Interviewer: The target is replication factor A protein 3 from Agaricomycetes: MSDNLSTRVNSHRLPNFIGRVVRLVGKTLKIEGKIATLEASDQGQVKVVLPEGQSLKGTFNEILGRVIDDTTIELMVGIDLGSNLDMQLVDDMVELTFKRRFKNMFS

The starting nanobody, numbered sequentially like the target, is: QVQLVESGGGLVQAGGSLRLSCAASGSISSAYTSGWYRQAPGKQRELVAAIFSDGYIVYADSVKGRFTLSRDNAKNTVYLQMNSLKPEDTAVYYCNVIRDRRYWGQGTQVTVSS

Modelled complex:
Amino acid sequence: MSDNLSTRVNSHRLPNFIGRVVRLVGKTLKIEGKIATLEASDQGQVKVVLPEGQSLKGTFNEILGRVIDDTTIELMVGIDLGSNLDMQLVDDMVELTFKRRFKNMFS
Amino acid sequence: QVQLVESGGGLVQAGGSLRLSCAASGSISSAYTSGWYRQAPGKQRELVAAIFSDGYIVYADSVKGRFTLSRDNAKNTVYLQMNSLKPEDTAVYYCNVIRDRRYWGQGTQVTVSS
Repeated sequence: MSDNLSTRVNSHRLPNFIGRVVRLVGKTLKIEGKIATLEASDQGQVKVVLPEGQSLKGTFNEILGRVIDDTTIELMVGIDLGSNLDMQLVDDMVELTFKRRFKNMFS
Repeated sequence: QVQLVESGGGLVQAGGSLRLSCAASGSISSAYTSGWYRQAPGKQRELVAAIFSDGYIVYADSVKGRFTLSRDNAKNTVYLQMNSLKPEDTAVYYCNVIRDRRYWGQGTQVTVSS
């Protein structure tokens, strides 16, 4: 049975989710026009396309958005995670969700 | 600000059970994660279990099948039911919540005697 939970990803897993809505945590490195560049929890760079009138407020943000190519997410919702986040902890959790997701499907 | 108050730790014989609670002063239903870490003497702090805002739960392999994480959003509380406890589970257990930033509890000692 499929569920309605958004899949949490890091940067190296984005190509597997093109066309889908995902959740990704990133540290905003720069914003140039409508493109924000974030460093994801696994240290890869991700581009986030910002809709008109939206910006990312935090240093660390959770991005809910549609994956439009291997490295780009179109923002639907940005969640401010503040200025003090342990990205190794975030990445460990993302990777655990994939290990548990596949394990549950086979066992 | 979120304050975390832990309870439920203590001394228990191997094979026994304990239930840890972590009451949060703010909403945890929208937190990135809520859960538990532990640190044994001389070891790195390790993830035990975490629940994401959408309800997905992950467990460390060493506790899977023996520990159950749950969340009561109305009470802003996260529980860790620990069954079939082993001496290797002896550690300080820390509540952890990630929202606008990372929050830690003070820790509660769990000691499992053989």

Where do they meet?

Designer: On the target's helical surface around L89, M93, L96 and T97, and beside it at R8, V25 and E62. The binder covers these with CDR1, CDR2 and framework residues, while CDR3 reaches the loop around the target's G82 and D86. All structures and binding effects here are computed estimates, untested by experiment.

Interviewer: What happens with S34T/S53R/R102Q?

Designer: The modelled interface improves greatly, and this becomes the parent. In CDR2, position 53 trades a hydrogen bond to the target's R8 for a salt bridge with E62, despite the target's positive R23 nearby. In CDR3, position 102 swaps its salt bridge with the target's D86 for a hydrogen bond to that residue's backbone. Position 34 makes no steady contact either way. The new charge pair may help, but no mutation is isolated.

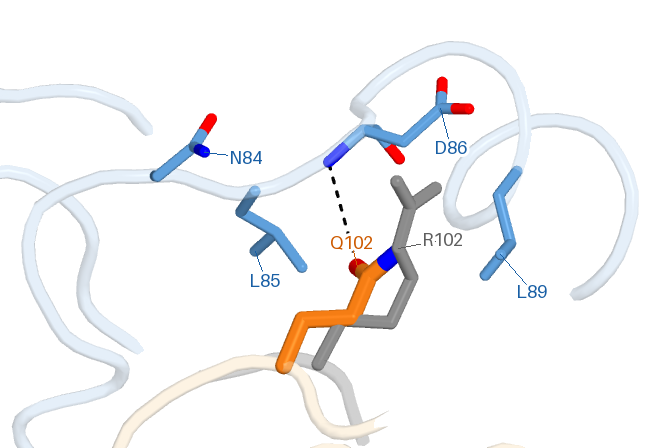
R102Q near the target's L85 and D86, with the old side chain gray, the new one orange and target residues blue. Each close-up shows one of several predicted models, with close polar atoms joined by dashes; the text goes by what most predictions agree on, which may be fewer bonds.

Interviewer: And F52D/D54I, in CDR2?

Designer: That is a far poorer predicted binder. F52 lies against the target's R8, M93 and T97, whereas aspartate reaches only R8. It forms the salt bridge that position 54 gives up, while I54 hardly touches anything. Relocating the charge apparently cannot replace the ring's hydrophobic coverage.

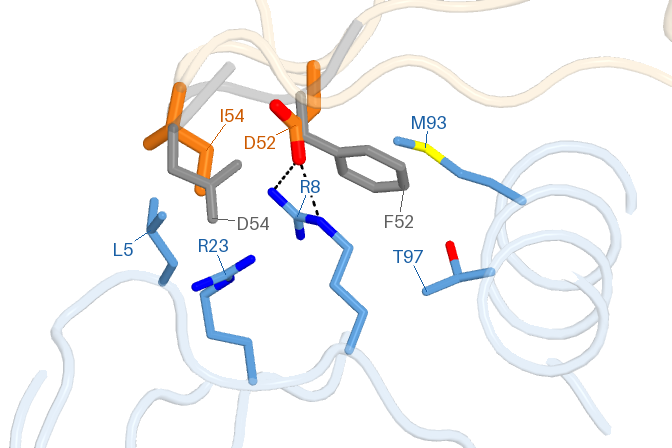
F52D/D54I with the target's R8, M93 and T97.

Interviewer: What about R99A?

Designer: It is predicted to weaken binding sharply. Both side chains only graze the target's D80 and L81, so direct contacts don't explain it. Arginine may support the shape of CDR3.

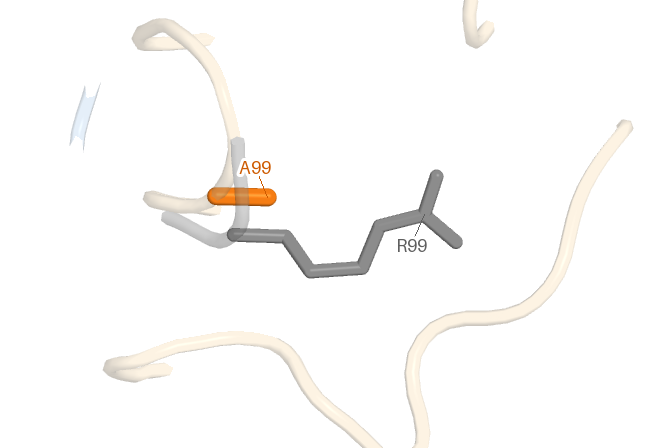
R99A, with no target residue close enough to draw.

Interviewer: How does F52L/I98F fare?

Designer: The modelled interface deteriorates badly, with no reliable pose. Leucine offers less surface than the ring at 52, and phenylalanine may crowd the spot where CDR3's I98 meets the target's L81 and L85. Either could be responsible.

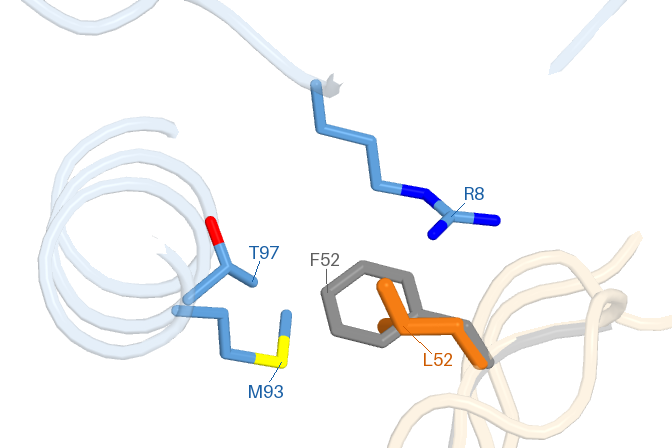
F52L laid onto the parent's pose, near the target's R8, M93 and T97.

Interviewer: And F52I/V58N?

Designer: Predicted binding is much weaker, and the placement is again uncertain. Besides removing the ring, this puts a polar amide where CDR2's V58 rests on the target's L96 and T97, probably a poor match for that surface.

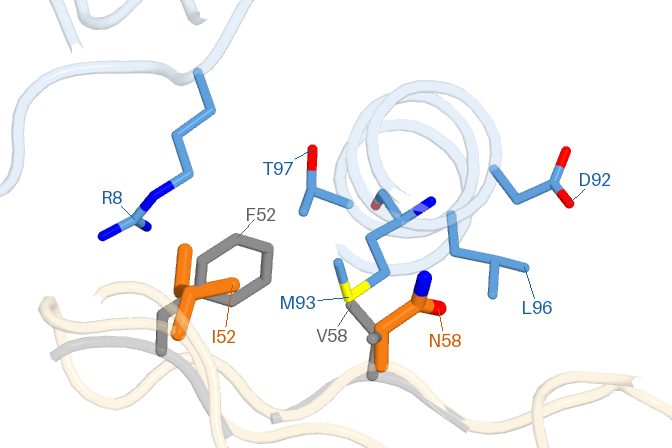
F52I/V58N laid onto the parent's pose, beside the target's M93, L96 and T97.

Interviewer: What does V58N/D100N/Q102E do?

Designer: It gives a far poorer predicted binder that docks differently. N58 leaves the helix to hydrogen-bond with the backbone of the target's G19, and N100 merely brushes V77. E102 bonds to the target's S6 and pairs with R23. These new polar contacts seem not to compensate for the original fit.

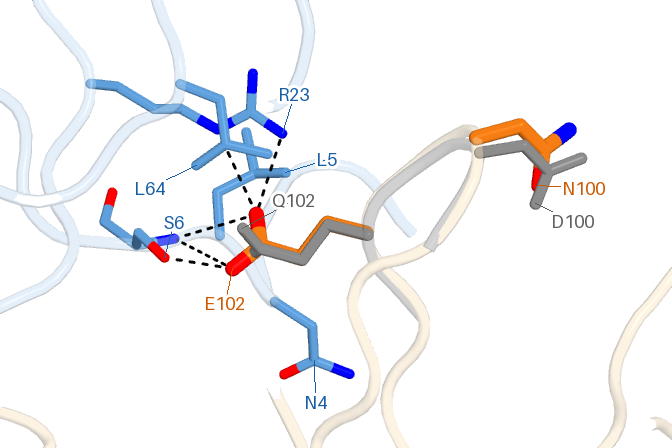
Q102E/D100N near the target's L5, S6 and R23, with the old binder laid onto the new pose.

Interviewer: What about D100R by itself?

Designer: The modelled interface deteriorates severely, leaving no trustworthy pose. The binder's D100 only skims the target's D80, L81 and G82, so contacts offer little explanation. Reversing its charge beside the binder's R99 and R101 might disturb CDR3.

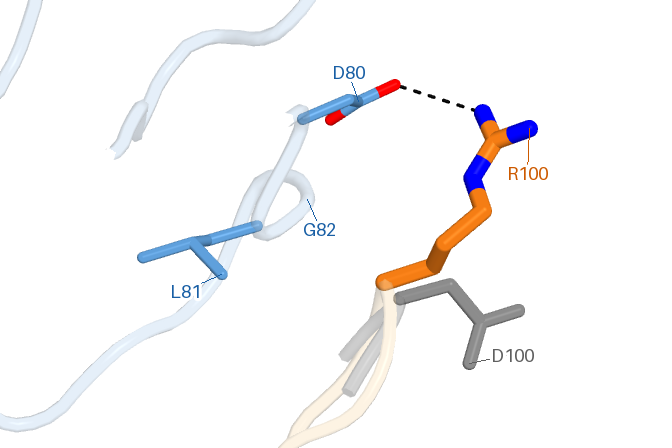
D100R beside the target's D80, L81 and G82.

Interviewer: And R99K/D100V?

Designer: This is predicted to weaken binding greatly, with the docking unresolved. Lysine keeps the positive charge, but valine removes an acid and adds branching. Both original residues touch the target only lightly, so loop shape is a possible cause.

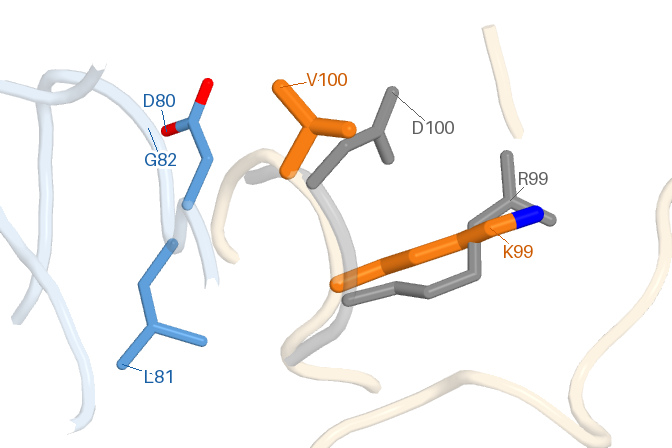
R99K/D100V near the target's D80, L81 and G82.

Interviewer: Where does Y32S/R53K/Y59K lead?

Designer: To a much poorer predicted binder with no dependable pose. CDR1's Y32 covers the target's V25, E62 and V90, which serine is probably too small to span. Lysine also alters the partner for the target's E62, while Y59 barely meets L96. Their effects can't be separated.

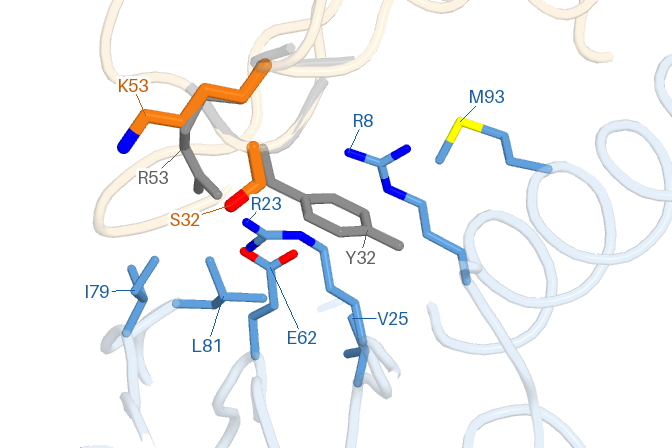
Y32S/R53K laid onto the parent's pose, near the target's R23, V25 and E62.

Interviewer: What comes of F52M/D54Y?

Designer: Modelled binding falls steeply, and no convincing pose emerges. Flexible methionine replaces the flat ring, and tyrosine cannot form D54's salt bridge with the target's R8. Both partners of that arginine change at once.

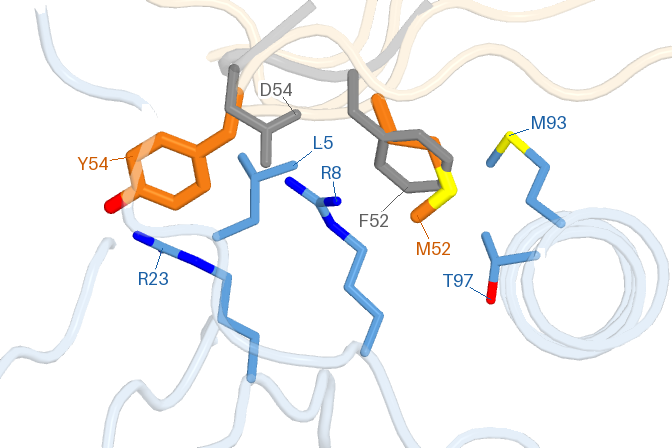
F52M/D54Y laid onto the parent's pose, around the target's R8 and M93.

Interviewer: And T33A, in CDR1?

Designer: The modelled interface improves, making this the new parent. Alanine still touches the target's M93, and now the binder's Y37 and A50 do too, while its L47 reaches D92. The smaller side chain may let the helix settle closer, although the binder's I57 loses a backbone hydrogen bond to the target's R100.

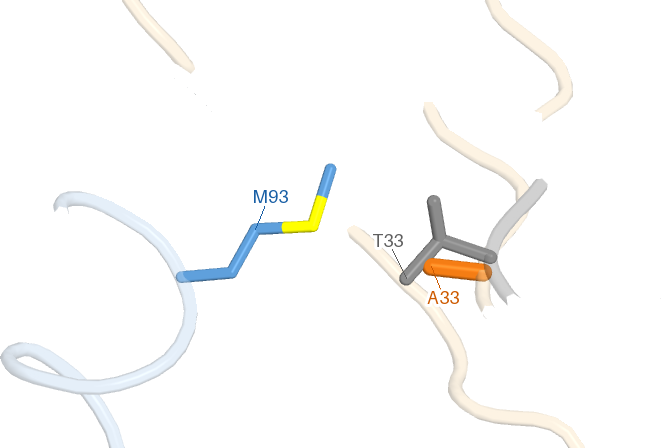
T33A beside the target's M93.

Interviewer: How about Y56N/D100E?

Designer: It is a poorer predicted binder. CDR2's Y56 rests on the target's T97, and asparagine loses that contact. In CDR3, D100 has a backbone-to-backbone hydrogen bond with the target's G82 in this parent, which disappears with glutamate. Either loss could matter.

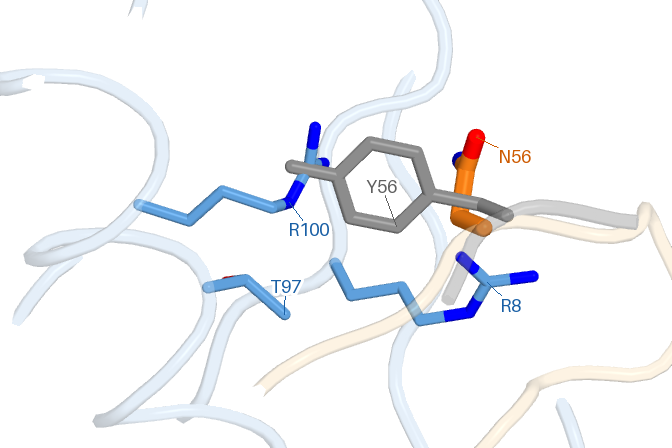
Y56N near the target's R8, T97 and R100.

Interviewer: And Y56L/R101A?

Designer: That is predicted to strengthen binding, and both mutations carry forward. Leucine keeps the contact with the target's T97, suggesting that no ring is needed there. CDR3 position 101 barely touches the target's L81 before or after. The binder's K64 also no longer sits near the target's like-charged R100, but the source of the gain is unclear.

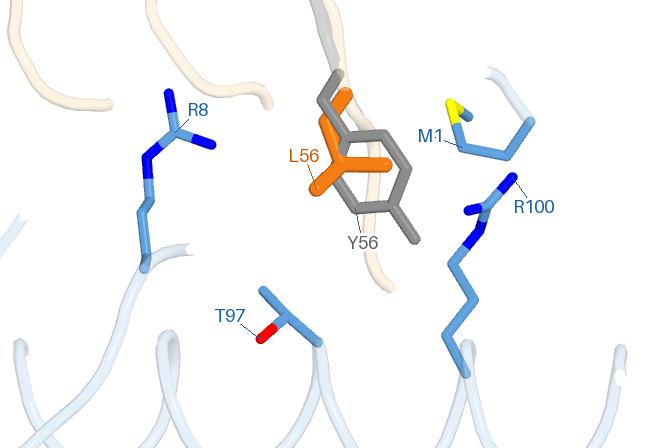
Y56L with the target's R8, T97 and R100.

Interviewer: What does this round's V58F bring?

Designer: The modelled interface deteriorates markedly. Phenylalanine touches the same target residues as valine, L96 and T97, but the binder's Y32 loses contact with the target's R8. The extra bulk may shift the fit, though that is only an inference.

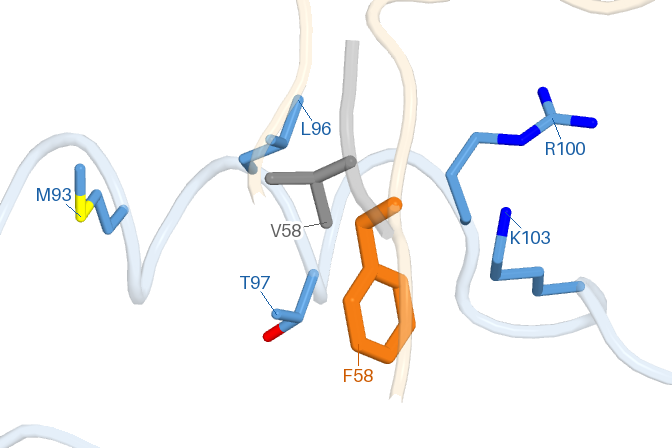
V58F against the target's L96 and T97.

Interviewer: Next, Y32D/L56V?

Designer: A far poorer predicted binder results, without a reliable placement. Aspartate removes the ring spanning the target's R8, V25, E62 and V90, and would put a negative charge near E62. Valine also shortens the reach toward the target's T97.

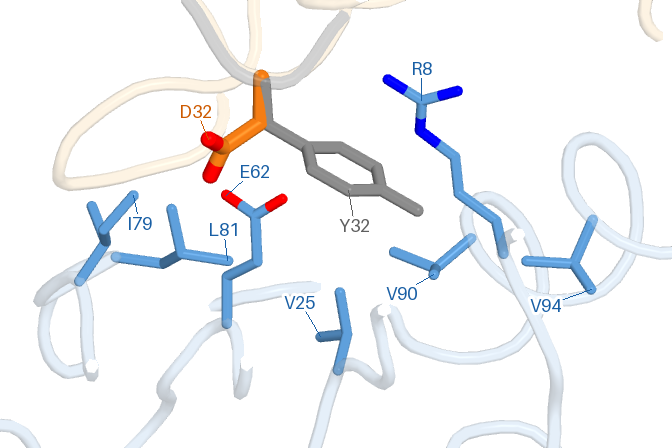
Y32D laid onto the parent's pose, among the target's R8, V25, E62 and V90.

Interviewer: And F52M/L56F/V58Y?

Designer: Together they are predicted to weaken binding substantially. M52 retains only the target's R8, F56 moves to R100, and Y58 lies on M93 and L96. All three lose the target's T97, and the binder's L47 loses its helix contacts. Larger neighbours apparently don't substitute for F52.

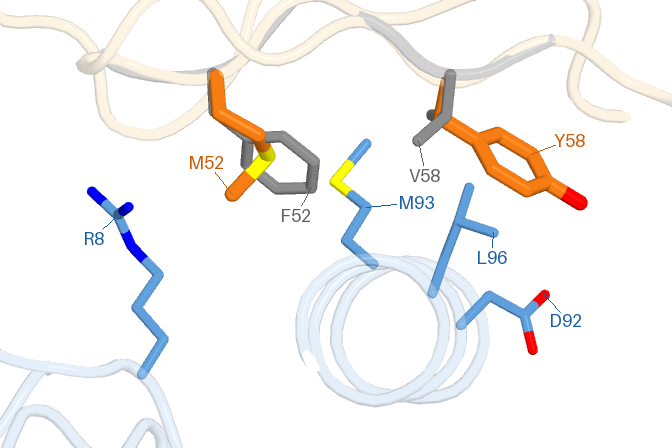
V58Y/F52M near the target's R8, M93 and L96, with the old binder laid onto the new pose.

Interviewer: What about I57L?

Designer: Predicted binding is essentially unchanged, so the parent stays. Either residue at this CDR2 position just brushes the target's R100. A salt bridge appears between the binder's D61 and the target's K99, without evident benefit.

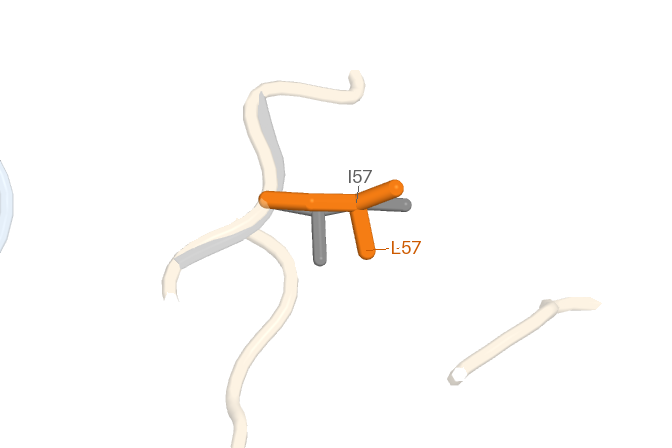
I57L, with no target residue near enough to show.

Interviewer: And R53K/L56Y/N96V?

Designer: The modelled interface deteriorates. K53 loses the salt bridge with the target's E62 yet stays near R23, plausibly keeping the repulsion without the attraction. Y56 touches the target's T97 and R100, and CDR3's V96 gains contact with L89, but the combination still falls short.

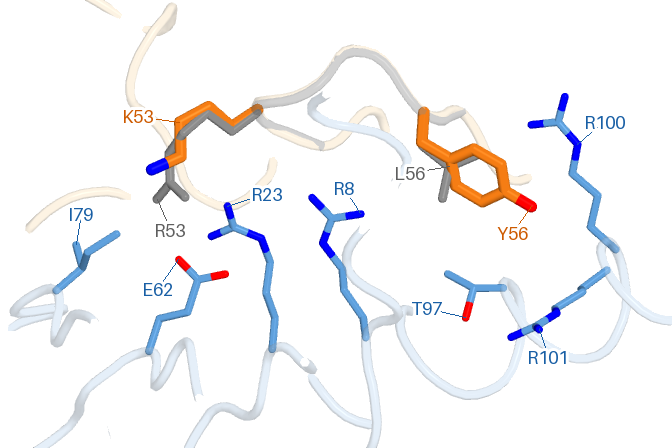
L56Y/R53K with the target's R23, E62, T97 and R100.

Interviewer: What happens with Y32N/R99T?

Designer: Predicted binding weakens greatly, and the pose is uncertain. Asparagine probably cannot match tyrosine's coverage of the target's V25 and V90. However, replacing the binder's R99 with alanine is costly on its own, so Y32N can't take all the blame.

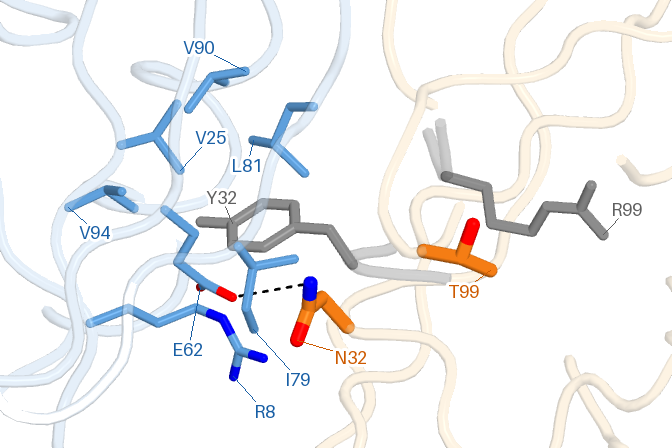
Y32N/R99T laid onto the parent's pose, with the target's V25, E62, L81 and V90.

Interviewer: Which design comes out best overall?

Designer: The one carrying T33A/S34T/S53R/Y56L/R101A/R102Q, a far better predicted binder than the start, with a confidently modelled interface: QVQLVESGGGLVQAGGSLRLSCAASGSISSAYATGWYRQAPGKQRELVAAIFRDGLIVYADSVKGRFTLSRDNAKNTVYLQMNSLKPEDTAVYYCNVIRDAQYWGQGTQVTVSS

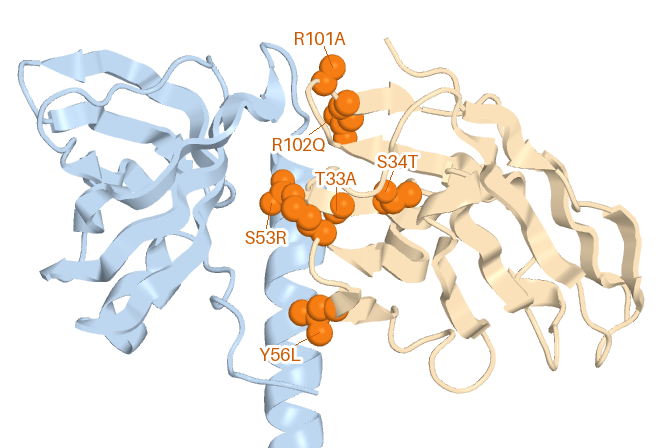
The final complex, target pale blue and binder pale orange, with side chains that differ from the start as orange spheres.

Interviewer: So what does this target want from a binder?

Designer: The predictions favor close hydrophobic coverage of its helix. That means small A33 against the target's M93, with the binder's Y37, L47 and A50 around it, and aliphatic L56 and V58 by the target's T97. They favor aromatic Y32 and F52, though neither is ever changed alone.

At the edges, the favored design pairs the binder's R53 with the target's E62 and its D54 with the target's R8, while its Q102 bonds to the backbone of the target's D86. The predictions argue against a bulky ring at binder position 58, against stripping the rings from 32 or 52, and against replacing the binder's R99 or D100, however slight their contacts look.